A surface that mixes positive charge with exposed hydrophobic groups poses an awkward problem for a binder, which must cover the nonpolar atoms without stranding charged ones away from water. The site considered here, on an aminomethyltransferase folate-binding domain-containing protein from Alphaproteobacteria, was of this kind, with arginines lying beside methionine, tyrosine and leucine along a helix and its adjoining loop.

The target sequence was: MTATRLFDRAVIRLSPREGSGESVADFLQGLVTSDVRKLLPVWTGLLSPQGKALFDFVVWPAGADMLIDCEAAAADALVRRLSMYRLRKAIDIARDDGVSVHWRAHLGDAAAADPRLPGLGERWIAAIDAADPDESETGADAAWLAHRLALGVTEGRAELGDGETLWLECNAAELHGVSFTKGCFVGQENTARMNWRQKVNRRLVVVPLARSDEKRRRVAYPELGLAVDHLRIEDIAPELAPAWLTAGLS

The starting binder was a nanobody with the sequence: EVQLLESGGGLVQPGGSLRLSCAASGFDLDESILSWVRQAPGKGPEWVSAIIWEDGRTDYADSVKGRFTISRDNSKNTLYLQMNSLRAEDTAVYYCAKVETLDLDIFEYRGQGTLVTVSS

Here is the predicted structure of the unmutated complex.
Amino acid sequence: MTATRLFDRAVIRLSPREGSGESVADFLQGLVTSDVRKLLPVWTGLLSPQGKALFDFVVWPAGADMLIDCEAAAADALVRRLSMYRLRKAIDIARDDGVSVHWRAHLGDAAAADPRLPGLGERWIAAIDAADPDESETGADAAWLAHRLALGVTEGRAELGDGETLWLECNAAELHGVSFTKGCFVGQENTARMNWRQKVNRRLVVVPLARSDEKRRRVAYPELGLAVDHLRIEDIAPELAPAWLTAGLS
Amino acid sequence: EVQLLESGGGLVQPGGSLRLSCAASGFDLDESILSWVRQAPGKGPEWVSAIIWEDGRTDYADSVKGRFTISRDNSKNTLYLQMNSLRAEDTAVYYCAKVETLDLDIFEYRGQGTLVTVSS
């Protein structure tokens, strides 16, 4: 049996308070870079007002609720950030420790494809069994890391930075993490300007560690022999650009 | 340490206008919600308006929507409340407060207040 649980992920639940008439979708729609009123799940970002990535995550449908599948290490900070933007809206925002994020590499017959790329595999959220989940103690986190880096997909605060990287430099357009037709989101003005003027001259790229530019390196994965670099487009060796990125570099 | 100093209160006729100011210091404004809260004589505190400092998004109590405008000046670390079309029921001491979320209590991080009296 192959482990599927991603222990490095957490789930935040957003719920309208009973009788309030609040829409969680409308709340998130005004904040995040993707269109959450359309097909879910969707990968998206919450940006600074200057258009820099603060958090990336996947939004999932849950009836009147929505679920945010995010880094476990960033979950408390993301709850605080979302709670600031809630102001007086009657929406509960809290980590839901009763559910977990799951992944497997193969597209099978049951679960949704990762919204960023079909090749990333299948992803889902499931209730945690009340019985002790001893069978899944090791999780799938190491396998997920290796798989997504092999496809050149970056994610998470260590790779994307915390207020350091423009959202489009995180390959958000190519990985389906932004909509320019949905209406307002935090940091939209600068993100749209950079897109419209085609002035995104740098990208996050997964490279062999031996070929990483130490001055541009965001994170190293020595056991995989890989690194994430923030490179100017002209400095990206053509053979290191994944196919899904190549069209966006021209 | 957190310091909030309100000013701009006074006596005004119904239908008149006032602008309140709040000088803020001692904390990271870009990580804060600043709020106006008022307390009328013999009543409990009433939230009036709030602004997310870093991006300028605002919210208002229903009782003041369309009449009051909250704003800030980043260069002066100053919060404002422009109050128009004032009514007798707007008479209160107005406080500037720092909060993390509006669902939390607004203690300990408020100023001394400024009195607004709306009277013929």

Residues were numbered sequentially along each chain, not by an antibody scheme. All structures and changes in binding described here were computed, and none was measured. At the start, the binder gathered Ile33 of CDR1, Ile52 of CDR2, and Thr101 and Leu102 of CDR3 around the target stretch from Ser83 to Arg88. Each design was made from the running best and compared with it.

The first design combined I52M with D103Y in CDR3, and predicted affinity fell sharply. Ile52 had rested against the target's Met84, Tyr85 and Leu87, whereas Asp103 had no lasting partner. The variant could not be placed reliably on the target, so disturbed packing at position 52 was only a plausible explanation.

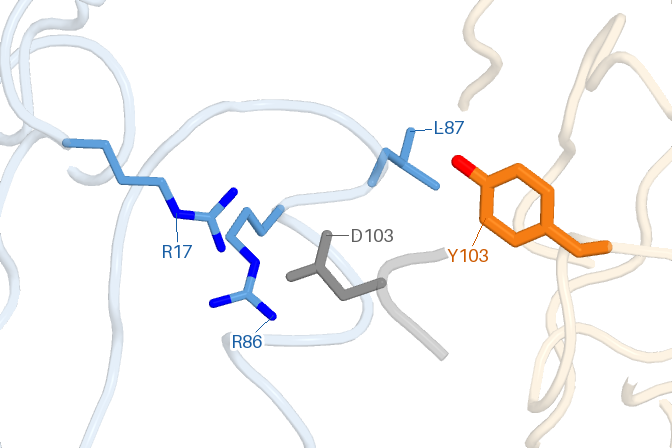
D103Y overlaid on the earlier pose near target Arg17, Arg86 and Leu87, with the old side chain gray, the new one orange and target residues blue. Only one of the repeated predictions is pictured each time, with dashes for its possible hydrogen bonds; only those that persist from model to model count as bonds in the text.

L102Y, made alone, scored above the starting design and became the running best. Leucine had lain against the target's loop residues Leu87 and Arg88. Tyrosine instead met Arg80 and Ser83 on the target helix and made a backbone hydrogen bond to Arg86. The binder's Glu31 and Thr101 also gained hydrogen bonds to target Arg80, the former through its backbone. A flat ring suits the side of an arginine, and this pairing may have settled the binder against the helix.

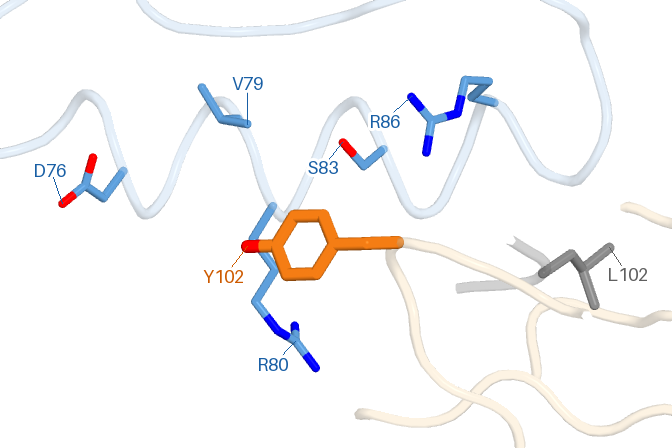
L102Y beside target Arg80, Ser83 and Arg86, with the old binder overlaid on the new pose.

With E100N and T101V in CDR3, the modelled interaction became much stronger, and both changes were carried forward. Val101 gave up threonine's hydrogen bond to target Arg80 and its contact with Ser83, but stayed against Arg80 and Met84. The binder's Asp59 also left target Leu87. Position 100 had no stable contact before or after, so new contacts did not explain the gain. Valine may have suited the nonpolar surroundings better than a hydroxyl did, or removing the glutamate may have helped the loop, but the effects were not separated.

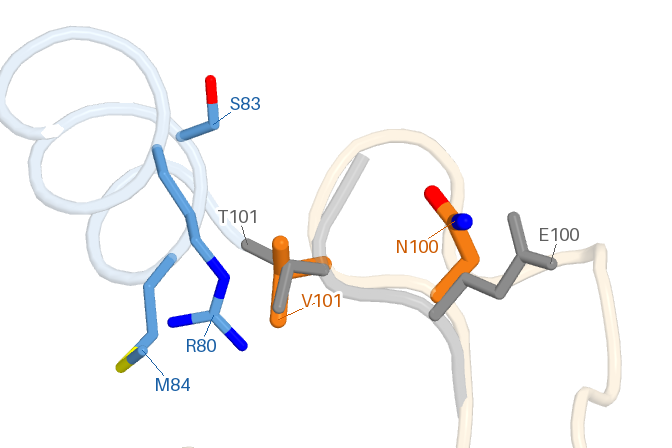
T101V and E100N with target Arg80, Ser83 and Met84.

The predicted effect of D55E, V101L and D105P together was strongly negative. In the running best, Asp55 of CDR2 hydrogen-bonded to target Tyr85, Val101 fitted against target Arg80 and Met84, and Asp105 of CDR3 formed a salt bridge with target Arg88. No dependable structure emerged for the variant. Proline could not have kept that bridge and would have constrained the loop, although either lengthened side chain might also have fitted poorly.

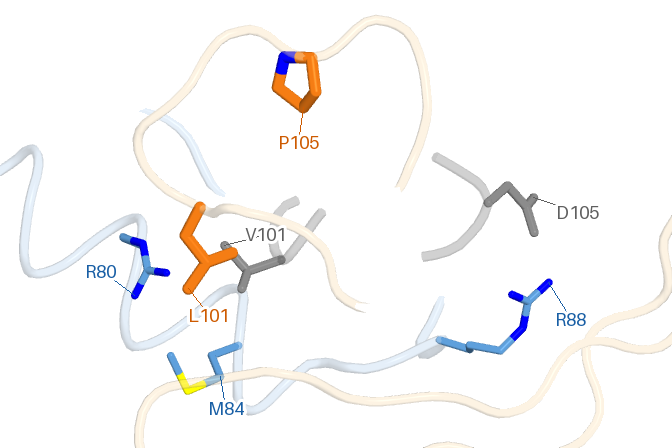
V101L and D105P overlaid on the earlier pose, with target Arg80, Met84 and Arg88.

After I33V, E54V and D55I, predicted affinity rose, and this design became the running best. Val33 preserved the contacts with target Met84 and Leu87. In CDR2, Val54 lost glutamate's salt bridge to target Arg81 and lay against Pro49 and Tyr85, while Ile55 lost aspartate's hydrogen bond but spanned target Tyr85 and Val186. The binder's Glu31 picked up a salt bridge to Arg81. The combination thus appeared to cover a hydrophobic patch with matching side chains while still giving the arginine a partner.

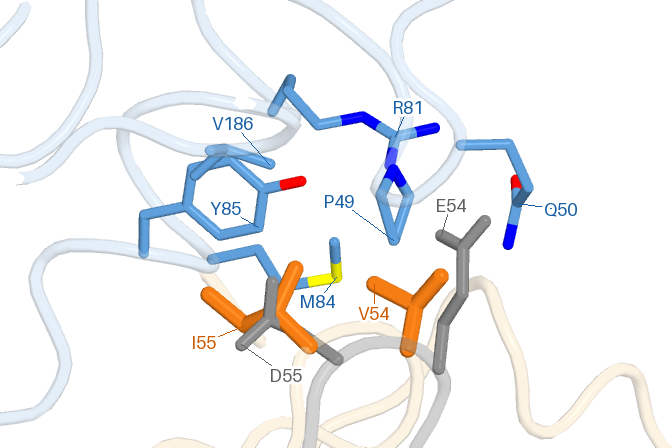
D55I and E54V among target Pro49, Arg81, Tyr85 and Val186.

A design carrying Y102L and D105F scored far below the running best. Leu102 retained only the contact with target Arg80, and Phe105 found nothing to replace the salt bridge to target Arg88. The binder's Asp59 took over that bridge and its Asp30 gained a backbone hydrogen bond to target Arg81, but its Glu31 lost hold of Arg80 and Arg81. The rearranged contacts apparently did not make up for those lost.

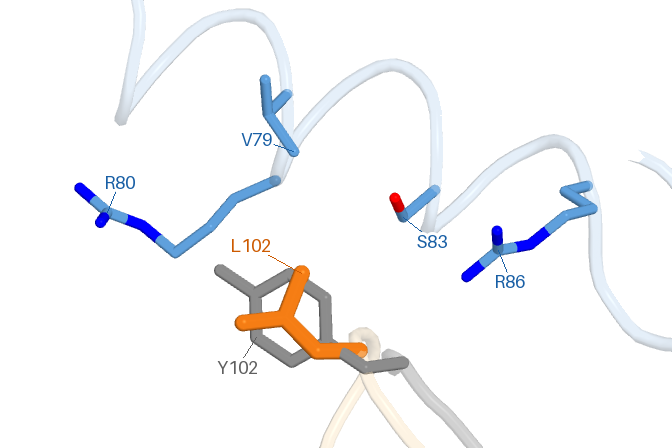
Y102L with target Val79, Arg80, Ser83 and Arg86.

Introducing I52F, V101R and Y102D made the modelled interaction much weaker. All three original residues had packed against the target helix, and the variant's position was too uncertain to assign new contacts. Phenylalanine may have crowded target Met84 and Tyr85, arginine would have brought a like charge near target Arg80, and aspartate lacked tyrosine's broad packing surface.

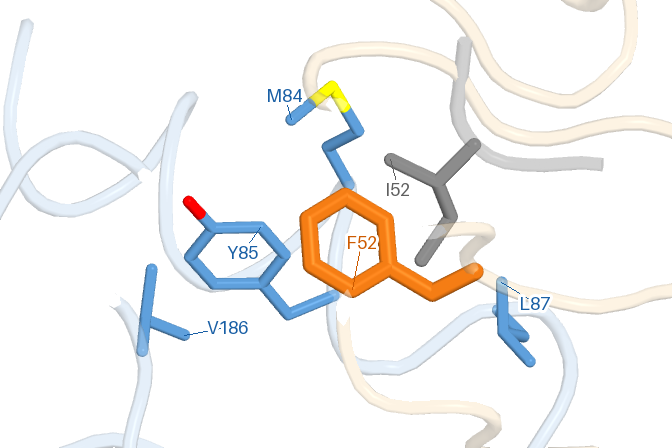
I52F with target Met84, Tyr85, Leu87 and Val186.

D30Y in CDR1 was paired with Y102R, and predicted affinity fell steeply. Tyr30, like the aspartate before it, only grazed the target. Arg102 kept the backbone hydrogen bond to target Arg86 but no longer lay against Arg80 and Ser83. This suggested that the bond alone was insufficient, and that a positive side chain was poorly suited to these arginine-rich surroundings.

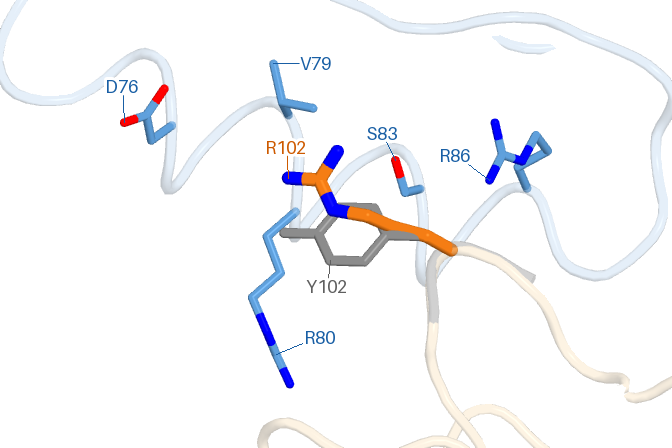
Y102R with target Asp76, Arg80, Ser83 and Arg86.

Two changes to methionine, V33M and I55M, had a large negative predicted effect. Met33 still touched target Met84 but lost Leu87, and Met55 still touched target Tyr85 but lost Val186. Hydrophobicity alone therefore seemed inadequate. Branched side chains may have bridged neighbouring target residues more readily than a long, flexible one could.

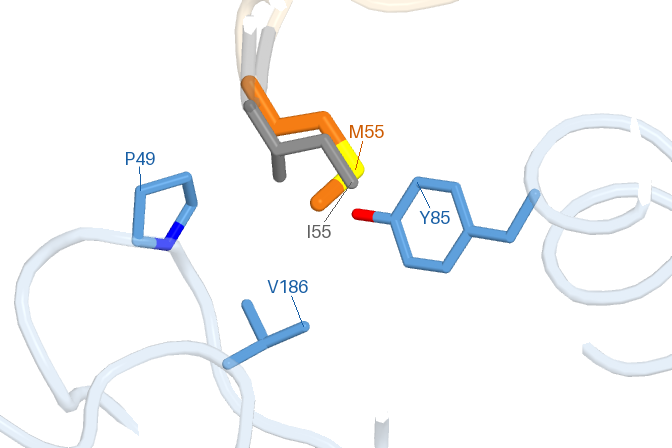
I55M with target Pro49, Tyr85 and Val186.

D30E, I55L and L104F left predicted affinity essentially unchanged and were not retained. Glu30 remained at the fringe, Leu55 reproduced the contacts with target Tyr85 and Val186, and Phe104 in CDR3 covered target Leu87 and Arg88 as leucine had. Elsewhere, the binder's Val101 gained a backbone hydrogen bond to target Arg86, and its Val33 lost Leu87. Each replacement kept its chemical class, which probably explained the tolerance.

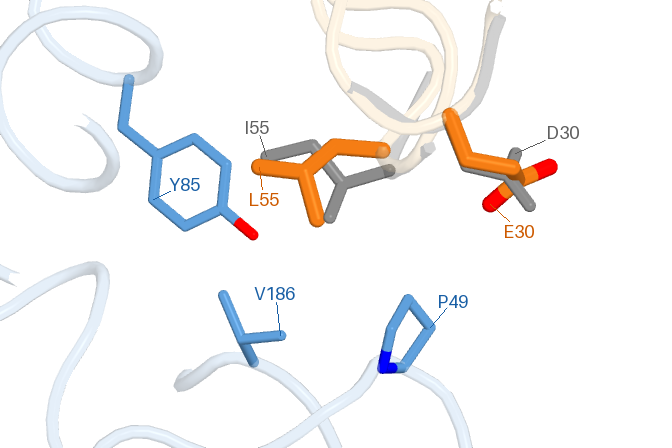
I55L and D30E with target Pro49, Tyr85 and Val186.

The design with I52V, V54T and F107I scored about level with the running best, which stayed in place. Val52 maintained isoleucine's contacts, Thr54 only brushed target Pro49 and Tyr85, and position 107 in CDR3 had no consistent partner in either form. The binder's Arg57 switched hydrogen-bond partners and approached the like charge of target Lys89, while its Asp59 regained target Leu87. Close packing at position 54 seemed dispensable in this combination.

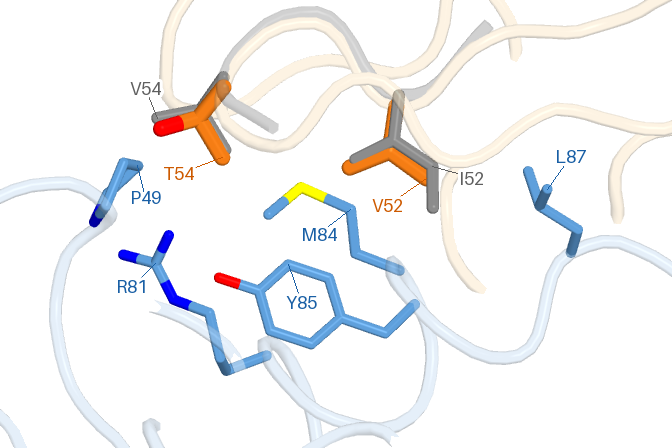
I52V and V54T with target Pro49, Met84, Tyr85 and Leu87.

When E31L, T58I and D105P were combined, the modelled interaction became far weaker. Glu31 of CDR1 had formed salt bridges with target Arg80 and Arg81, and Asp105 with target Arg88, while Thr58 of CDR2 had hardly reached target Leu87. The variant had no reliable placement, but removing the acidic partners of three arginines was a likely cause.

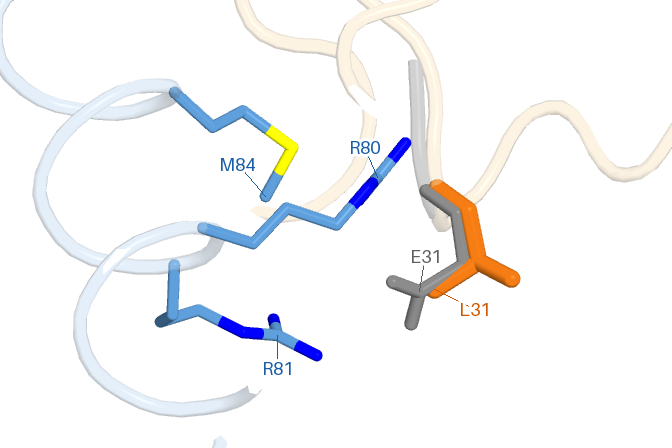
E31L overlaid on the earlier pose, with target Arg80, Arg81 and Met84.

On its own, I52V had no appreciable predicted effect and was not adopted. Although one carbon smaller, valine still reached target Met84, Tyr85 and Leu87. The binder's Arg57, in CDR2, moved its hydrogen bond from the backbone of target Gly30 to that of Tyr85 and leaned on Leu87. Either branched residue thus appeared to fill position 52 adequately.

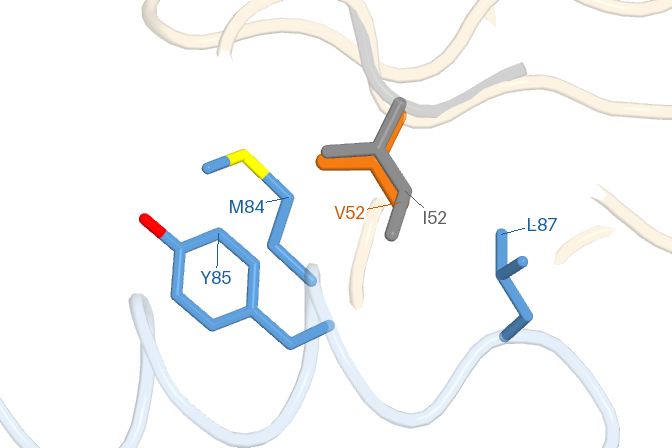
I52V with target Met84, Tyr85 and Leu87.

E31W together with R57I scored far below the running best. Trp31 lay against target Phe55, Arg80 and Arg81, but could not offset the arginines' charge as glutamate had. Ile57 lost the hydrogen bond to the backbone of target Gly30 and only skimmed Leu87, and the binder's Val101 parted from target Arg80. Added nonpolar surface seemed a poor substitute for these polar contacts.

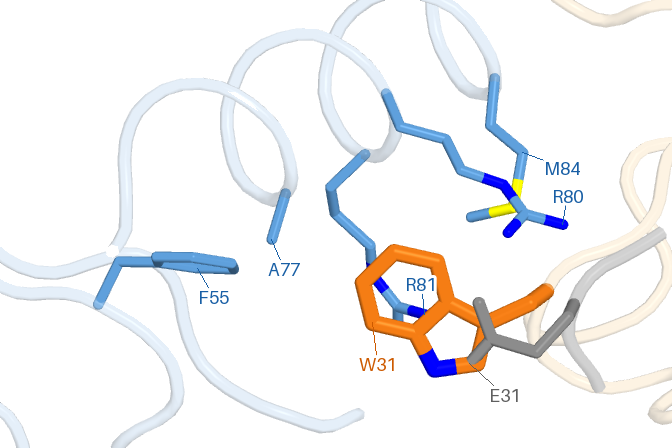
E31W with target Phe55, Arg80, Arg81 and Met84.

With I52Y, R57H and Y102F, predicted affinity fell by a wide margin. Tyr52 gained a hydrogen bond to target Arg81 but left Leu87, and His57 exchanged the bond to target Gly30 for contact with Tyr85. Phe102 rested on target Val79, Arg80 and Ser83 without the backbone hydrogen bond to Arg86. The binder's Val54 and Ile55 also lost target Pro49 and Val186, respectively. A bulky ring at position 52 may have displaced CDR2, though no single change could be held responsible.

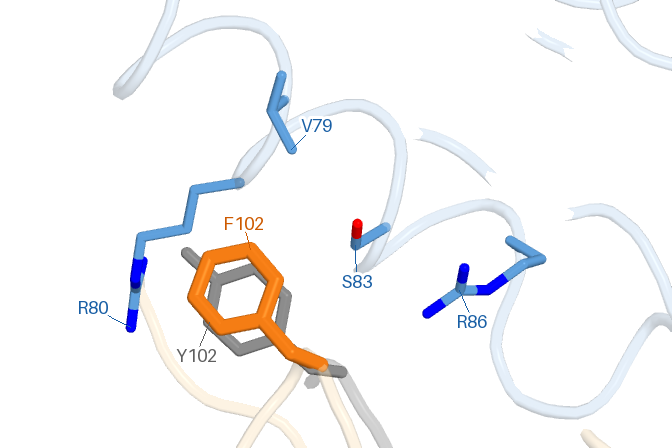
Y102F with target Val79, Arg80, Ser83 and Arg86.

The best design overall was the fifth, which carried I33V, E54V, D55I, E100N, T101V and L102Y. It scored far above the start, and its interface was predicted with confidence.

Its sequence was: EVQLLESGGGLVQPGGSLRLSCAASGFDLDESVLSWVRQAPGKGPEWVSAIIWVIGRTDYADSVKGRFTISRDNSKNTLYLQMNSLRAEDTAVYYCAKVNVYDLDIFEYRGQGTLVTVSS

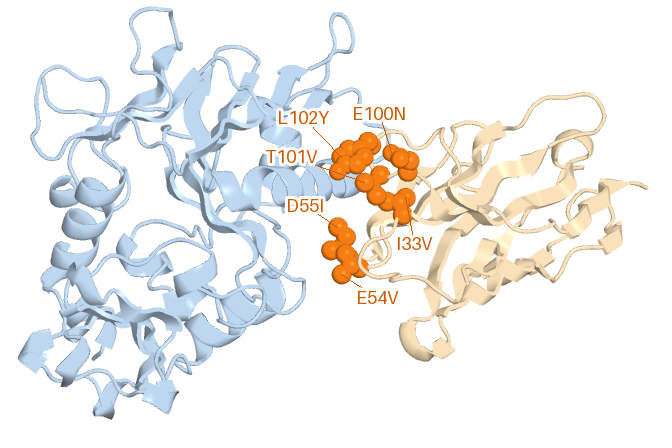
The whole final complex, with the target pale blue, the binder pale orange and the side chains that differ from the start as orange spheres.

For this target, the predictions favored a compact hydrophobic centre flanked by acidic residues. Branched aliphatic side chains at binder positions 33, 52, 55 and 101 covered target Met84, Tyr85, Leu87 and Val186, while tyrosine at 102 lay along target Arg80 and Ser83. At the edges, the binder's Glu31 paired with target Arg80 and Arg81, its Asp105 paired with Arg88, and its Arg57 hydrogen-bonded to the target backbone. Framework Trp47 and a hydrophobic residue at 104 also packed against target Arg88. Conservative replacements were tolerated at binder positions 30, 52, 54, 55 and 104. The predictions disfavored designs with methionine or aromatic rings at 52, methionine at 33 and 55, longer side chains at 101, or the loss of Glu31, Arg57, Tyr102 or Asp105, although each of these changes was tested only in combination with others.